Fitting a minibinder to the aromatic face of a bacterial SRPBCC protein

The surface this binder covers is rich in aromatic rings and leucines, drawn from the strands, loops and a helical stretch of the target, a bacterial ligand-binding SRPBCC domain-containing protein. The binder is a three-helix miniprotein of 81 residues. Every structure and every change in binding described here is computed, and none has been measured.

The target sequence is: MKRKTVIKTSFFPASKEIIFSHLKELKTLQYVAAPMATFSPLTGAENIVWQKNHDFVFRFKLFGFLPFGVHKIHVVEFDETTYEIYTNETNTHVKVWNHRIILKSTEGGRTQYTDQVEIYAGWKTPFVYLWAEYFYEHRQKRWITLLQHSTKQEV

The starting binder is: NPEGETPEEKAAREKEDLAFAESVVKLVRLLKKGQAKGIQAAFVKRLIPKVFELDENEPELDESTVKVIRELKREVKEVLQ

Predicted complex (target, then binder):
């Protein structure tokens, strides 16, 4: 079976610098994923610092209740200078989950935000792909809510 | 990938496959009980055609997982009624 790619794009009401500052924080991942997915650090540490060539491991639940194994995030790129954001992720049920975030500045201090996610899970791939289509759409809507709250003071 | 897979890797994959199939059954049952809400319900409804497209004779599937897939197909048929 072939890999499938999810591509979702939204226009966020914030600069890429502001978006990147939120990306540094684990609480951002947890906020934008909820309630479709819950990520709890296996170590219990809340102050995660995303670093190139490091692994971060989470207990993963679907829809807030269904345990769905362990999710590992290997950070390939997380560069504040170039805004390159790329991870190789795996899950108990998903062998390939390569996630690229692409930020392009647009007019009016806004950003074109793209999630590009390559997925492979064998015979499970159509199911995982469908869930990911919903998940990244949801995630971007949550981002917009987060940014609207954050930018009340500046926009 | 069955080719080049060790017996230990095969056993692990089969355990993971069974758990995945069982999780999908749980989601369908939540929909049947009226307990799936919002985006969860929308997702499970879109899942139904993918279930019918599953080939029970897929070579990677072990007997236990095939049984759960048959149960899943019965569950989704009941949703459509």
């Amino acid at each position: 079976m072939k890999r499938k790619t999810v591509i979702k794009t939204s226009f966020f009401p914030a600069s890429k610098e502001i978006i990147f500052s939120h990306l540094k924080e684990l609480k951002t991942l947890q906020y934008v994923a909820a309630p479709m997915a819950t990520f709890s650090p296996l170590t219990g540490a809340e102050n995660i610092v995303w670093q190139k060539n490091h692994d971060f491991v989470f207990r993963f639940k679907l829809f807030g209740f269904l345990p769905f194994g362990v999710h590992k995030i290997h950070v390939v790129e997380f560069d504040e200078t170039t805004y390159e954001i790329y991870t190789n992720e795996t899950n108990t049920h998903v062998k390939v989950w390569n996630h690229r975030i692409i930020l392009k500045s647009t007019e009016g201090g806004r950003t074109q935000y793209t999630d590009q996610v390559e997925i492979y899970a064998g015979w499970k791939t159509p199911f995982v792909y469908l869930w990911a289509e919903y998940f990244y759409e949801h995630r971007q809507k949550r981002w917009i809510t987060l940014l609207q709250h954050s930018t009340k003071q500046e926009v | 990938n069955p080719e080049g897979e060790t017996p230990e890797e095969k056993a692990a994959r089969e355990k993971e496959d069974l758990a995945f199939a069982e999780s999908v059954v749980k989601l369908v049952r939540l929909l049947k009980k009226g307990q799936a809400k919002g985006i969860q319900a929308a997702f499970v409804k879109r899942l139904i055609p993918k279930v019918f497209e599953l080939d029970e004779n897929e070579p990677e599937l072990d007997e236990s997982t095939v049984k759960v897939i048959r149960e899943l197909k019965r569950e989704v048929k009941e949703v459509l009624q």

Each candidate makes one or two replacements in the incumbent, the best design so far, and is compared with it. Replacements always refer to the binder.

What happens when p.Gln40Tyr is paired with p.Leu61Val? Gln40, in the binder's second helix, rests on target Phe63, while Leu61, in a loop, touches target Trp123. The candidate comes out far behind in the prediction. Tyr40 still meets Phe63 and adds a hydrogen bond to its backbone, and Val61 still reaches Trp123, so the contacts do not explain the loss.

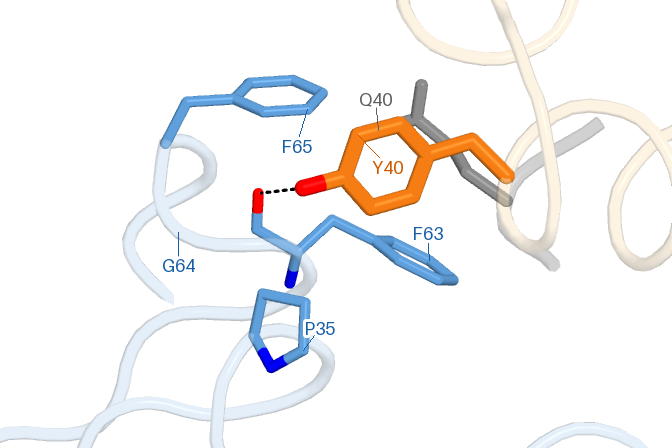
The p.Gln40Tyr site with target Phe63, Gly64 and Phe65, showing the old side chain in gray, the new one in orange and target residues in blue. Throughout, dashed lines are the polar contacts of just the one model drawn; the text goes by what most predictions agree on, which may be fewer bonds.

How does p.Lys50Arg fare, keeping the positive charge of a residue that lies against target Phe127? Predicted affinity falls. Arg50 only grazes Phe127 and nearby Leu130, which suggests that lysine contributes through the fit of its hydrocarbon stem, something charge alone cannot preserve.

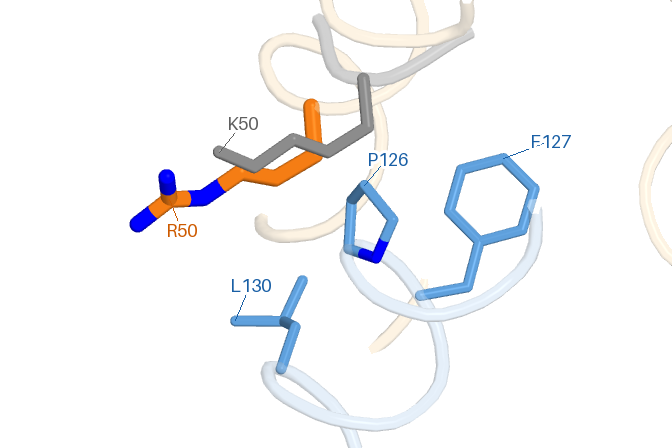
The p.Lys50Arg site beside target Pro126, Phe127 and Leu130.

What follows from p.Leu27Phe with p.Phe43His? Leu27, in the first helix, touches target Phe63 and Leu66, and Phe43, in the second, sits among target Phe63, Leu130 and Trp131. The modelled interaction gets much weaker. Phe27 adds target Phe65, while His43 keeps Phe63 but trades Leu130 and Trp131 for Tyr134. A smaller, more polar ring probably suits this oily patch poorly, though either replacement could be responsible.

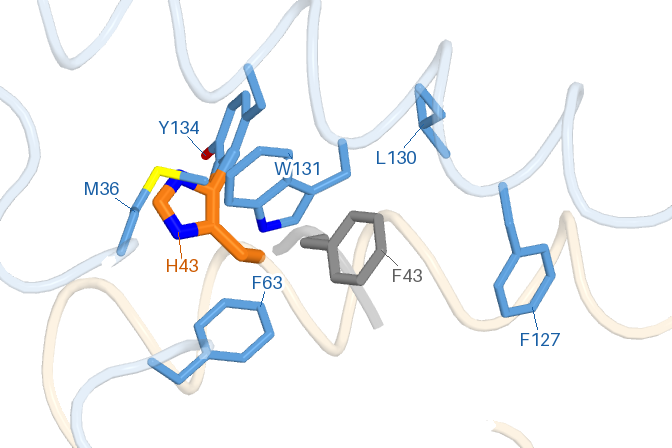
The p.Phe43His site among target Phe63, Leu130, Trp131 and Tyr134.

Where does p.Gln40His with p.Leu54Lys lead? Gln40 contacts target Phe63, and the loop residue Leu54 lies across target Trp123 and Phe127. This pair comes out behind in the prediction. His40 keeps Phe63, but Lys54 finds no lasting partner, and binder Lys50 slips off Phe127. Lost nonpolar cover over those rings is a plausible cause, although the replacements are not tested separately.

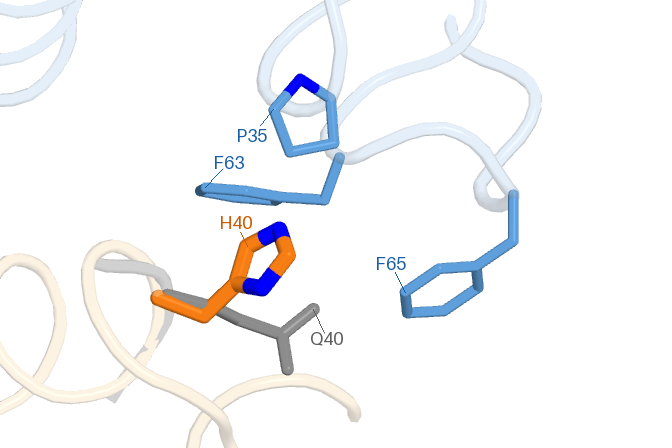
The p.Gln40His site near target Pro35, Phe63 and Phe65.

What does p.Arg46Ile do? In the second helix, Arg46 lies along target Leu130 and Tyr134 and hydrogen bonds to the tyrosine. Predicted affinity falls sharply. Ile46 touches both residues, but the hydrogen bond is gone and the binder shifts on the target. Arginine's length and polar tip may help set the helix in place in a way a short, branched side chain cannot.

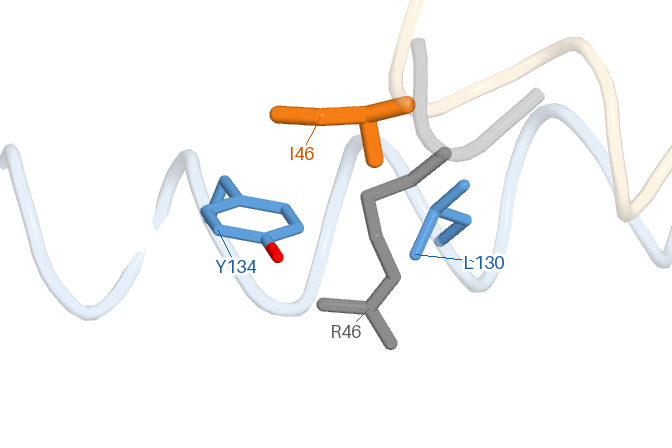
The p.Arg46Ile site with target Leu130 and Tyr134.

How do p.Ala21Leu and p.Leu54Val fare together? Ala21, in the first helix, has no regular contact with the target, whereas Leu54 meets target Trp123 and Phe127. The candidate comes out ahead in the prediction and becomes the incumbent, carrying both replacements forward. Leu21 now reaches Trp123, Val54 retains Phe127, and binder Phe43 gains target Tyr134. Sharing the two rings between two nonpolar side chains may give a better fit, but neither earns the credit alone.

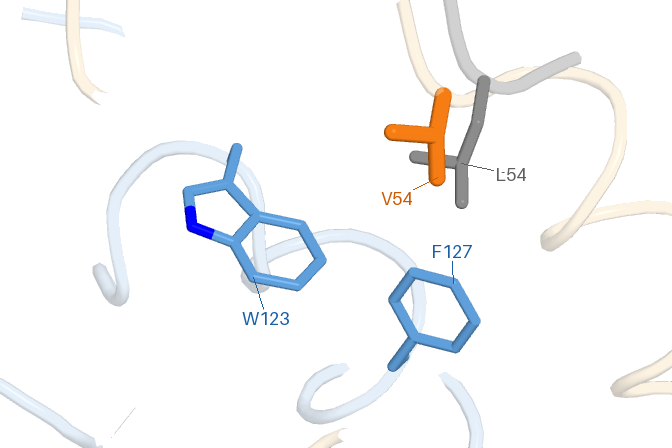
The p.Leu54Val site with target Trp123 and Phe127.

What comes of p.Asp17Thr with p.Ala42Pro? Asp17, in the first helix, touches and hydrogen bonds to target Trp123 and forms a salt bridge with target Lys124. Ala42, in the second, just brushes target Tyr134. The modelled interaction gets weaker. Thr17 touches both partners and hydrogen bonds to Lys124, Pro42 remains at the fringe of Tyr134, and the binder moves, drawing its Phe20 away from target His93 and Trp123. The lost charge, threonine's branching or proline's strain on a helix could each contribute.

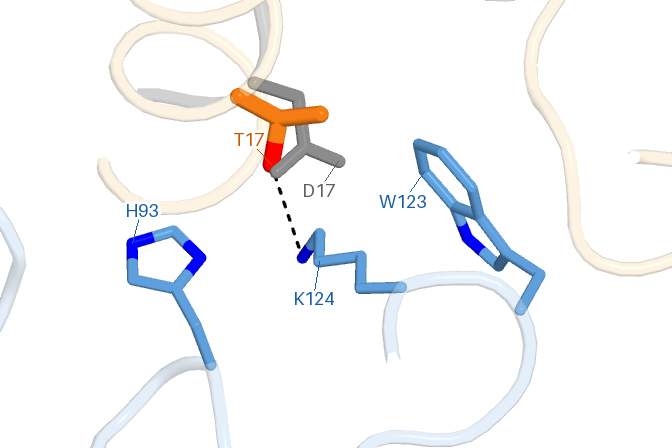
The p.Asp17Thr site with target His93, Trp123 and Lys124, with the old binder laid onto the new pose.

What is the effect of p.Phe43Met with p.Thr65Asn? Phe43 now contacts target Phe63, Leu130, Trp131 and Tyr134, while Thr65, in the third helix, skims target Trp123. Predicted affinity falls a long way. Met43 holds only Trp131, Asn65 makes no stable contact, and binder Leu27 loses target Phe63 and Leu66. A flexible chain seems unable to span the patch as a broad ring does, though Asn65 may share the blame.

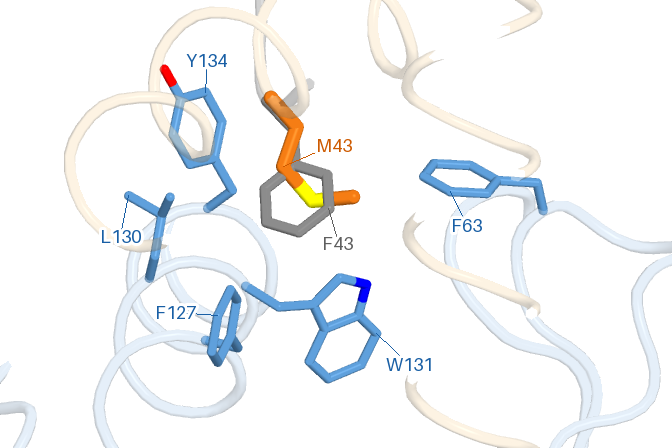
The p.Phe43Met site among target Phe63, Leu130, Trp131 and Tyr134.

What about p.Gln40Met, where glutamine leans on target Phe63? The modelled interaction gets stronger, and this candidate takes over as incumbent. Met40 keeps Phe63 and also reaches target Phe65. Methionine is about as long and flexible as glutamine but lacks the polar amide, which probably lets it settle against both rings. The tyrosine and histidine tried here earlier do not pick up Phe65.

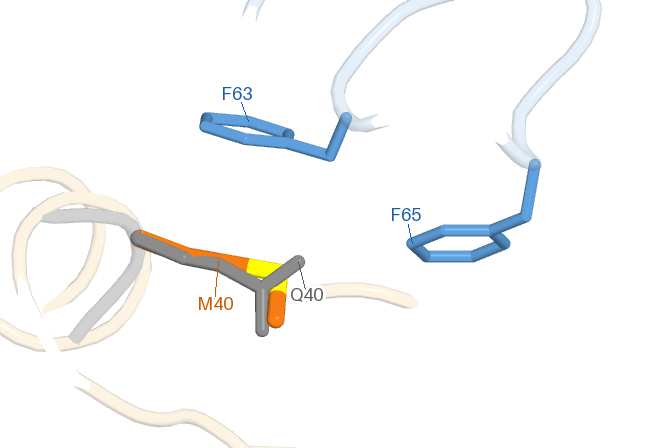
The p.Gln40Met site with target Phe63 and Phe65.

How does the design respond to p.Glu16Leu? Glu16, in the first helix, touches target Thr92 and makes a backbone hydrogen bond with target His93. Predicted affinity is about unchanged, and the incumbent stays. Leu16 keeps Thr92 without the hydrogen bond, suggesting that this bond adds little or that nonpolar contact compensates.

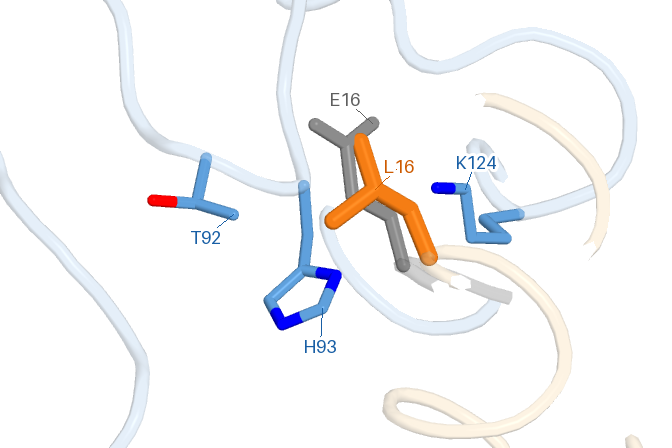
The p.Glu16Leu site near target Thr92, His93 and Lys124.

What do p.Leu47Phe and p.Lys50Pro do in the second helix? Both original residues touch target Phe127, and Leu47 also meets target Leu130. The candidate lands far behind in the prediction. Phe47 lies against target Leu130, Trp131 and Tyr134, and Pro50 against Pro126, Phe127 and Leu130. The binder shifts, however, and its Glu16 and Asp17 lose their hydrogen bonds to the target. Extra bulk and a helix-disrupting proline may create local contacts at the expense of the overall fit.

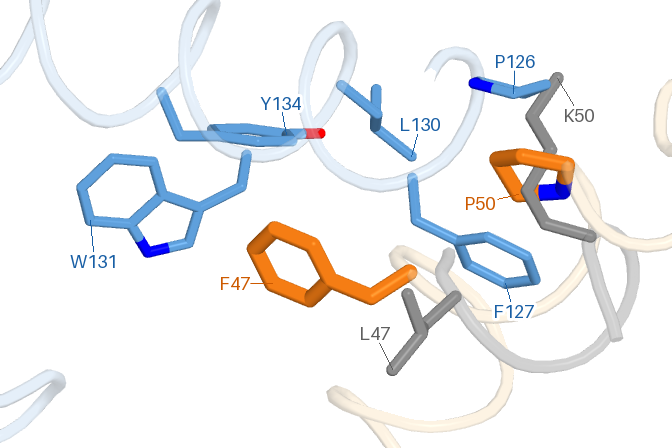
The p.Leu47Phe and p.Lys50Pro sites with target Pro126, Phe127, Leu130, Trp131 and Tyr134.

Which way does p.Leu30Ile with p.Lys50Gly go? Leu30, in the first helix, rests on target Phe65, and Lys50 on target Phe127. The modelled interaction gets far weaker. Ile30 keeps its partner, but Gly50 scarcely reaches Phe127 or Leu130, and binder Phe20 and Phe43 lose target Trp123 and Leu130, respectively. Glycine removes the side chain and tends to loosen helices, making it a likely but unproven cause.

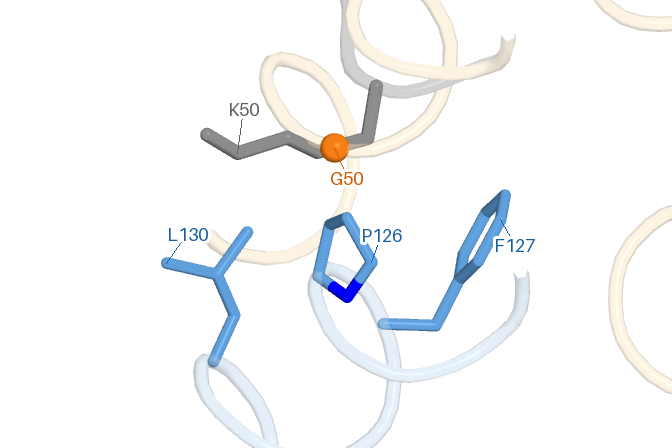
The p.Lys50Gly site beside target Pro126, Phe127 and Leu130.

What happens with p.Phe43Lys alone, at a ring that in this incumbent touches target Phe63, Leu130 and Trp131? Predicted affinity falls steeply. Lys43 makes only glancing contact with target Tyr134, and the binder changes position. Burying a charge among nonpolar groups is costly, and the histidine, methionine and lysine candidates together suggest that this spot favors a large nonpolar ring.

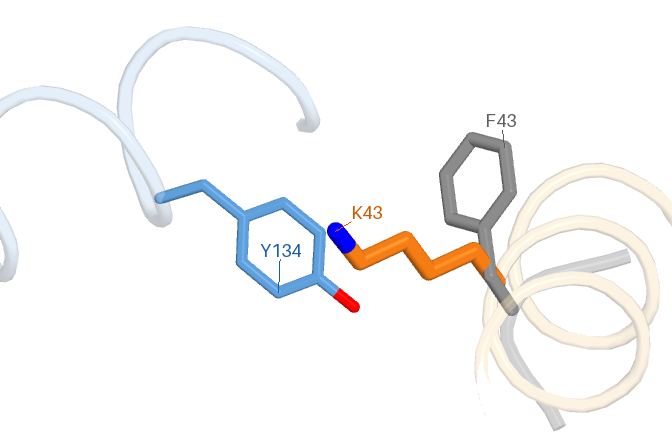
The p.Phe43Lys site and target Tyr134, with the old binder laid onto the new pose.

How does p.Ser23Ile with p.Glu75Arg turn out? Ser23, in the first helix, touches target Leu66, while Glu75, in the third, has no consistent target partner. Predicted affinity rises, and both replacements pass into the new incumbent. Ile23 sits on target Phe68, and Arg75 stays off the interface. Binder Thr65 and Val68 take over contact with target Trp123 from Leu21 and Leu61. Isoleucine against an aromatic ring is a reasonable explanation, but an indirect effect of Arg75 cannot be excluded.

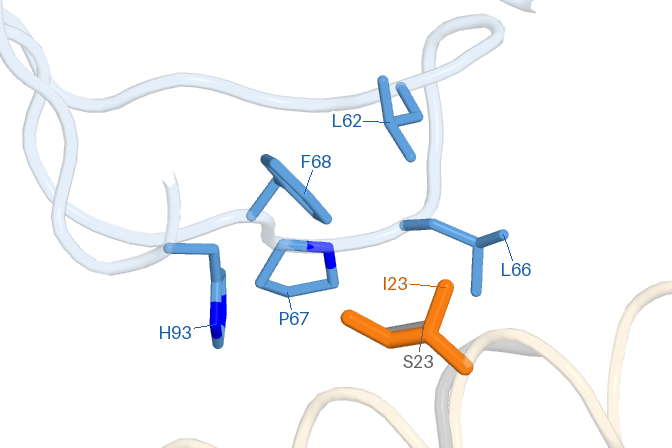
The p.Ser23Ile site near target Leu66, Pro67 and Phe68.

What does adding a hydroxyl through p.Phe20Tyr do? Phe20, in the first helix, is surrounded by target Phe68, His93, Trp123, Lys124 and Phe127. The candidate comes out roughly level in the prediction and is not kept. Tyr20 retains all those partners except Trp123, so either ring appears to serve.

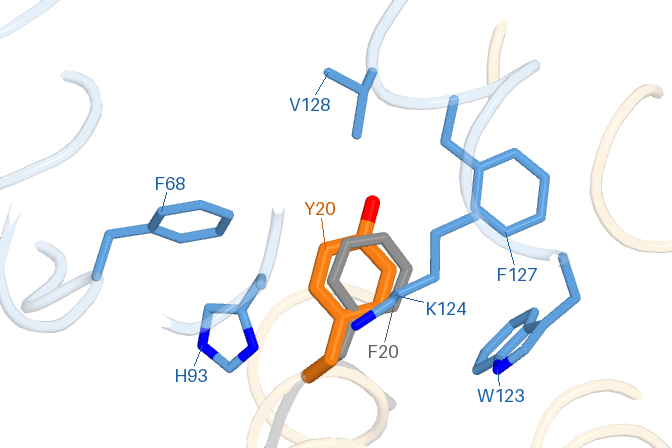
The p.Phe20Tyr site among target Phe68, His93, Trp123, Lys124 and Phe127.

What results from p.Lys26Glu with p.Leu61Tyr? Lys26, in the first helix, touches target Leu66, and Leu61 now meets target Met1. The modelled interaction holds about steady, leaving the incumbent in place. Glu26 has only faint contact with Leu66, while Tyr61 lies on target Trp123. These positions may be tolerant, or a loss and a gain may cancel.

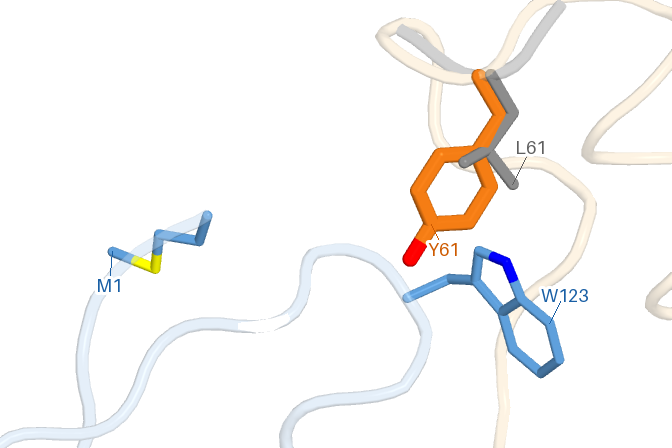
The p.Leu61Tyr site with target Met1 and Trp123.

How do p.Phe20Glu and p.Arg46Met compare with the incumbent? Phe20 occupies its site among target Phe68, His93, Trp123, Lys124 and Phe127, and Arg46 lies along target Leu130 and Tyr134. The pair comes out far behind in the prediction. Glu20 gains a hydrogen bond to His93 and a salt bridge with Lys124 but gives up Phe68, Trp123 and Phe127, and Met46 keeps only Leu130. The polar bonds probably cannot repay the aromatic contact lost across the two positions.

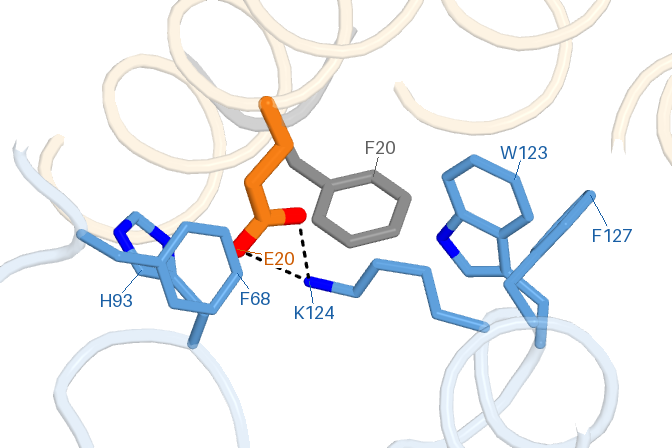
The p.Phe20Glu site among target Phe68, His93, Trp123, Lys124 and Phe127.

What happens when p.Asp17Ser accompanies p.Ala42Pro? Asp17 touches target Trp123 and pairs with the charge of target Lys124, while Ala42 rests on target Tyr134. Predicted affinity stays about the same, and neither replacement is kept. Ser17 and Pro42 only brush Trp123 and Tyr134, respectively, but binder Glu16 picks up a salt bridge with Lys124 and a hydrogen bond to target His93. That neighbor may be compensating, and proline at 42 appears tolerable in this setting.

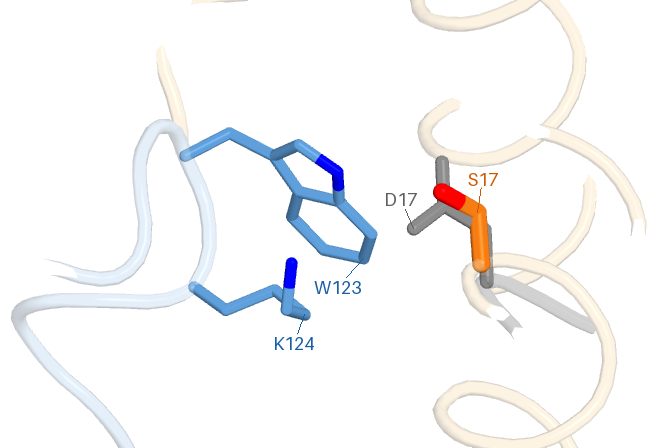
The p.Asp17Ser site with target Trp123 and Lys124.

The best design overall carries p.Ala21Leu, p.Ser23Ile, p.Gln40Met, p.Leu54Val and p.Glu75Arg. It comes out far ahead of the starting binder in the prediction, and its interface is modelled with confidence.

Its sequence is: NPEGETPEEKAAREKEDLAFLEIVVKLVRLLKKGQAKGIMAAFVKRLIPKVFEVDENEPELDESTVKVIRELKRRVKEVLQ

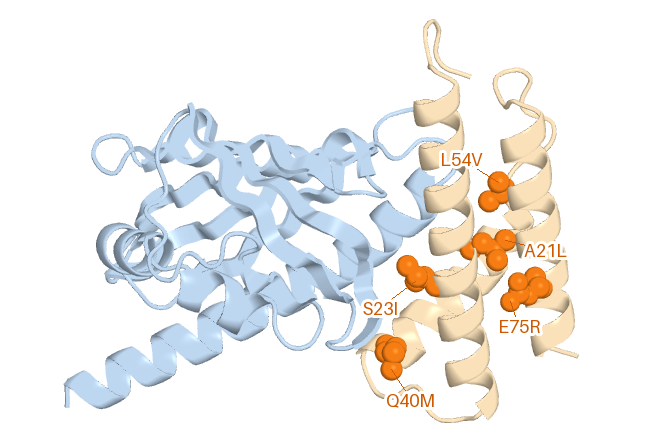
The whole final complex, with the target in pale blue, the binder in pale orange and the side chains that differ from the start as orange spheres.

The predictions favor a binder that covers this target's rings with closely fitted nonpolar side chains. Two aromatic positions appear to carry the interface: phenylalanine at binder position 43, against target Phe63, Leu130, Trp131 and Tyr134, and phenylalanine or tyrosine at 20, against target Phe68, His93, Lys124 and Phe127. Methionine at 40, spanning target Phe63 and Phe65, is the one gain traced to a single replacement. Isoleucine at 23 and valine at 54 are favored as members of pairs, with arginine at 75 and leucine at 21, respectively. Binder Arg46 and Lys50 are best retained, probably because their long stems lie against target Tyr134 and Phe127, while position 16 accepts either glutamate or leucine.

The predictions argue against charged residues at binder positions 20, 43 and 54, and against glycine or proline at 50, although among these only lysine at 43 is tested alone. They also give little reward to a new hydrogen bond or salt bridge that comes at the cost of covering the target's aromatic surface.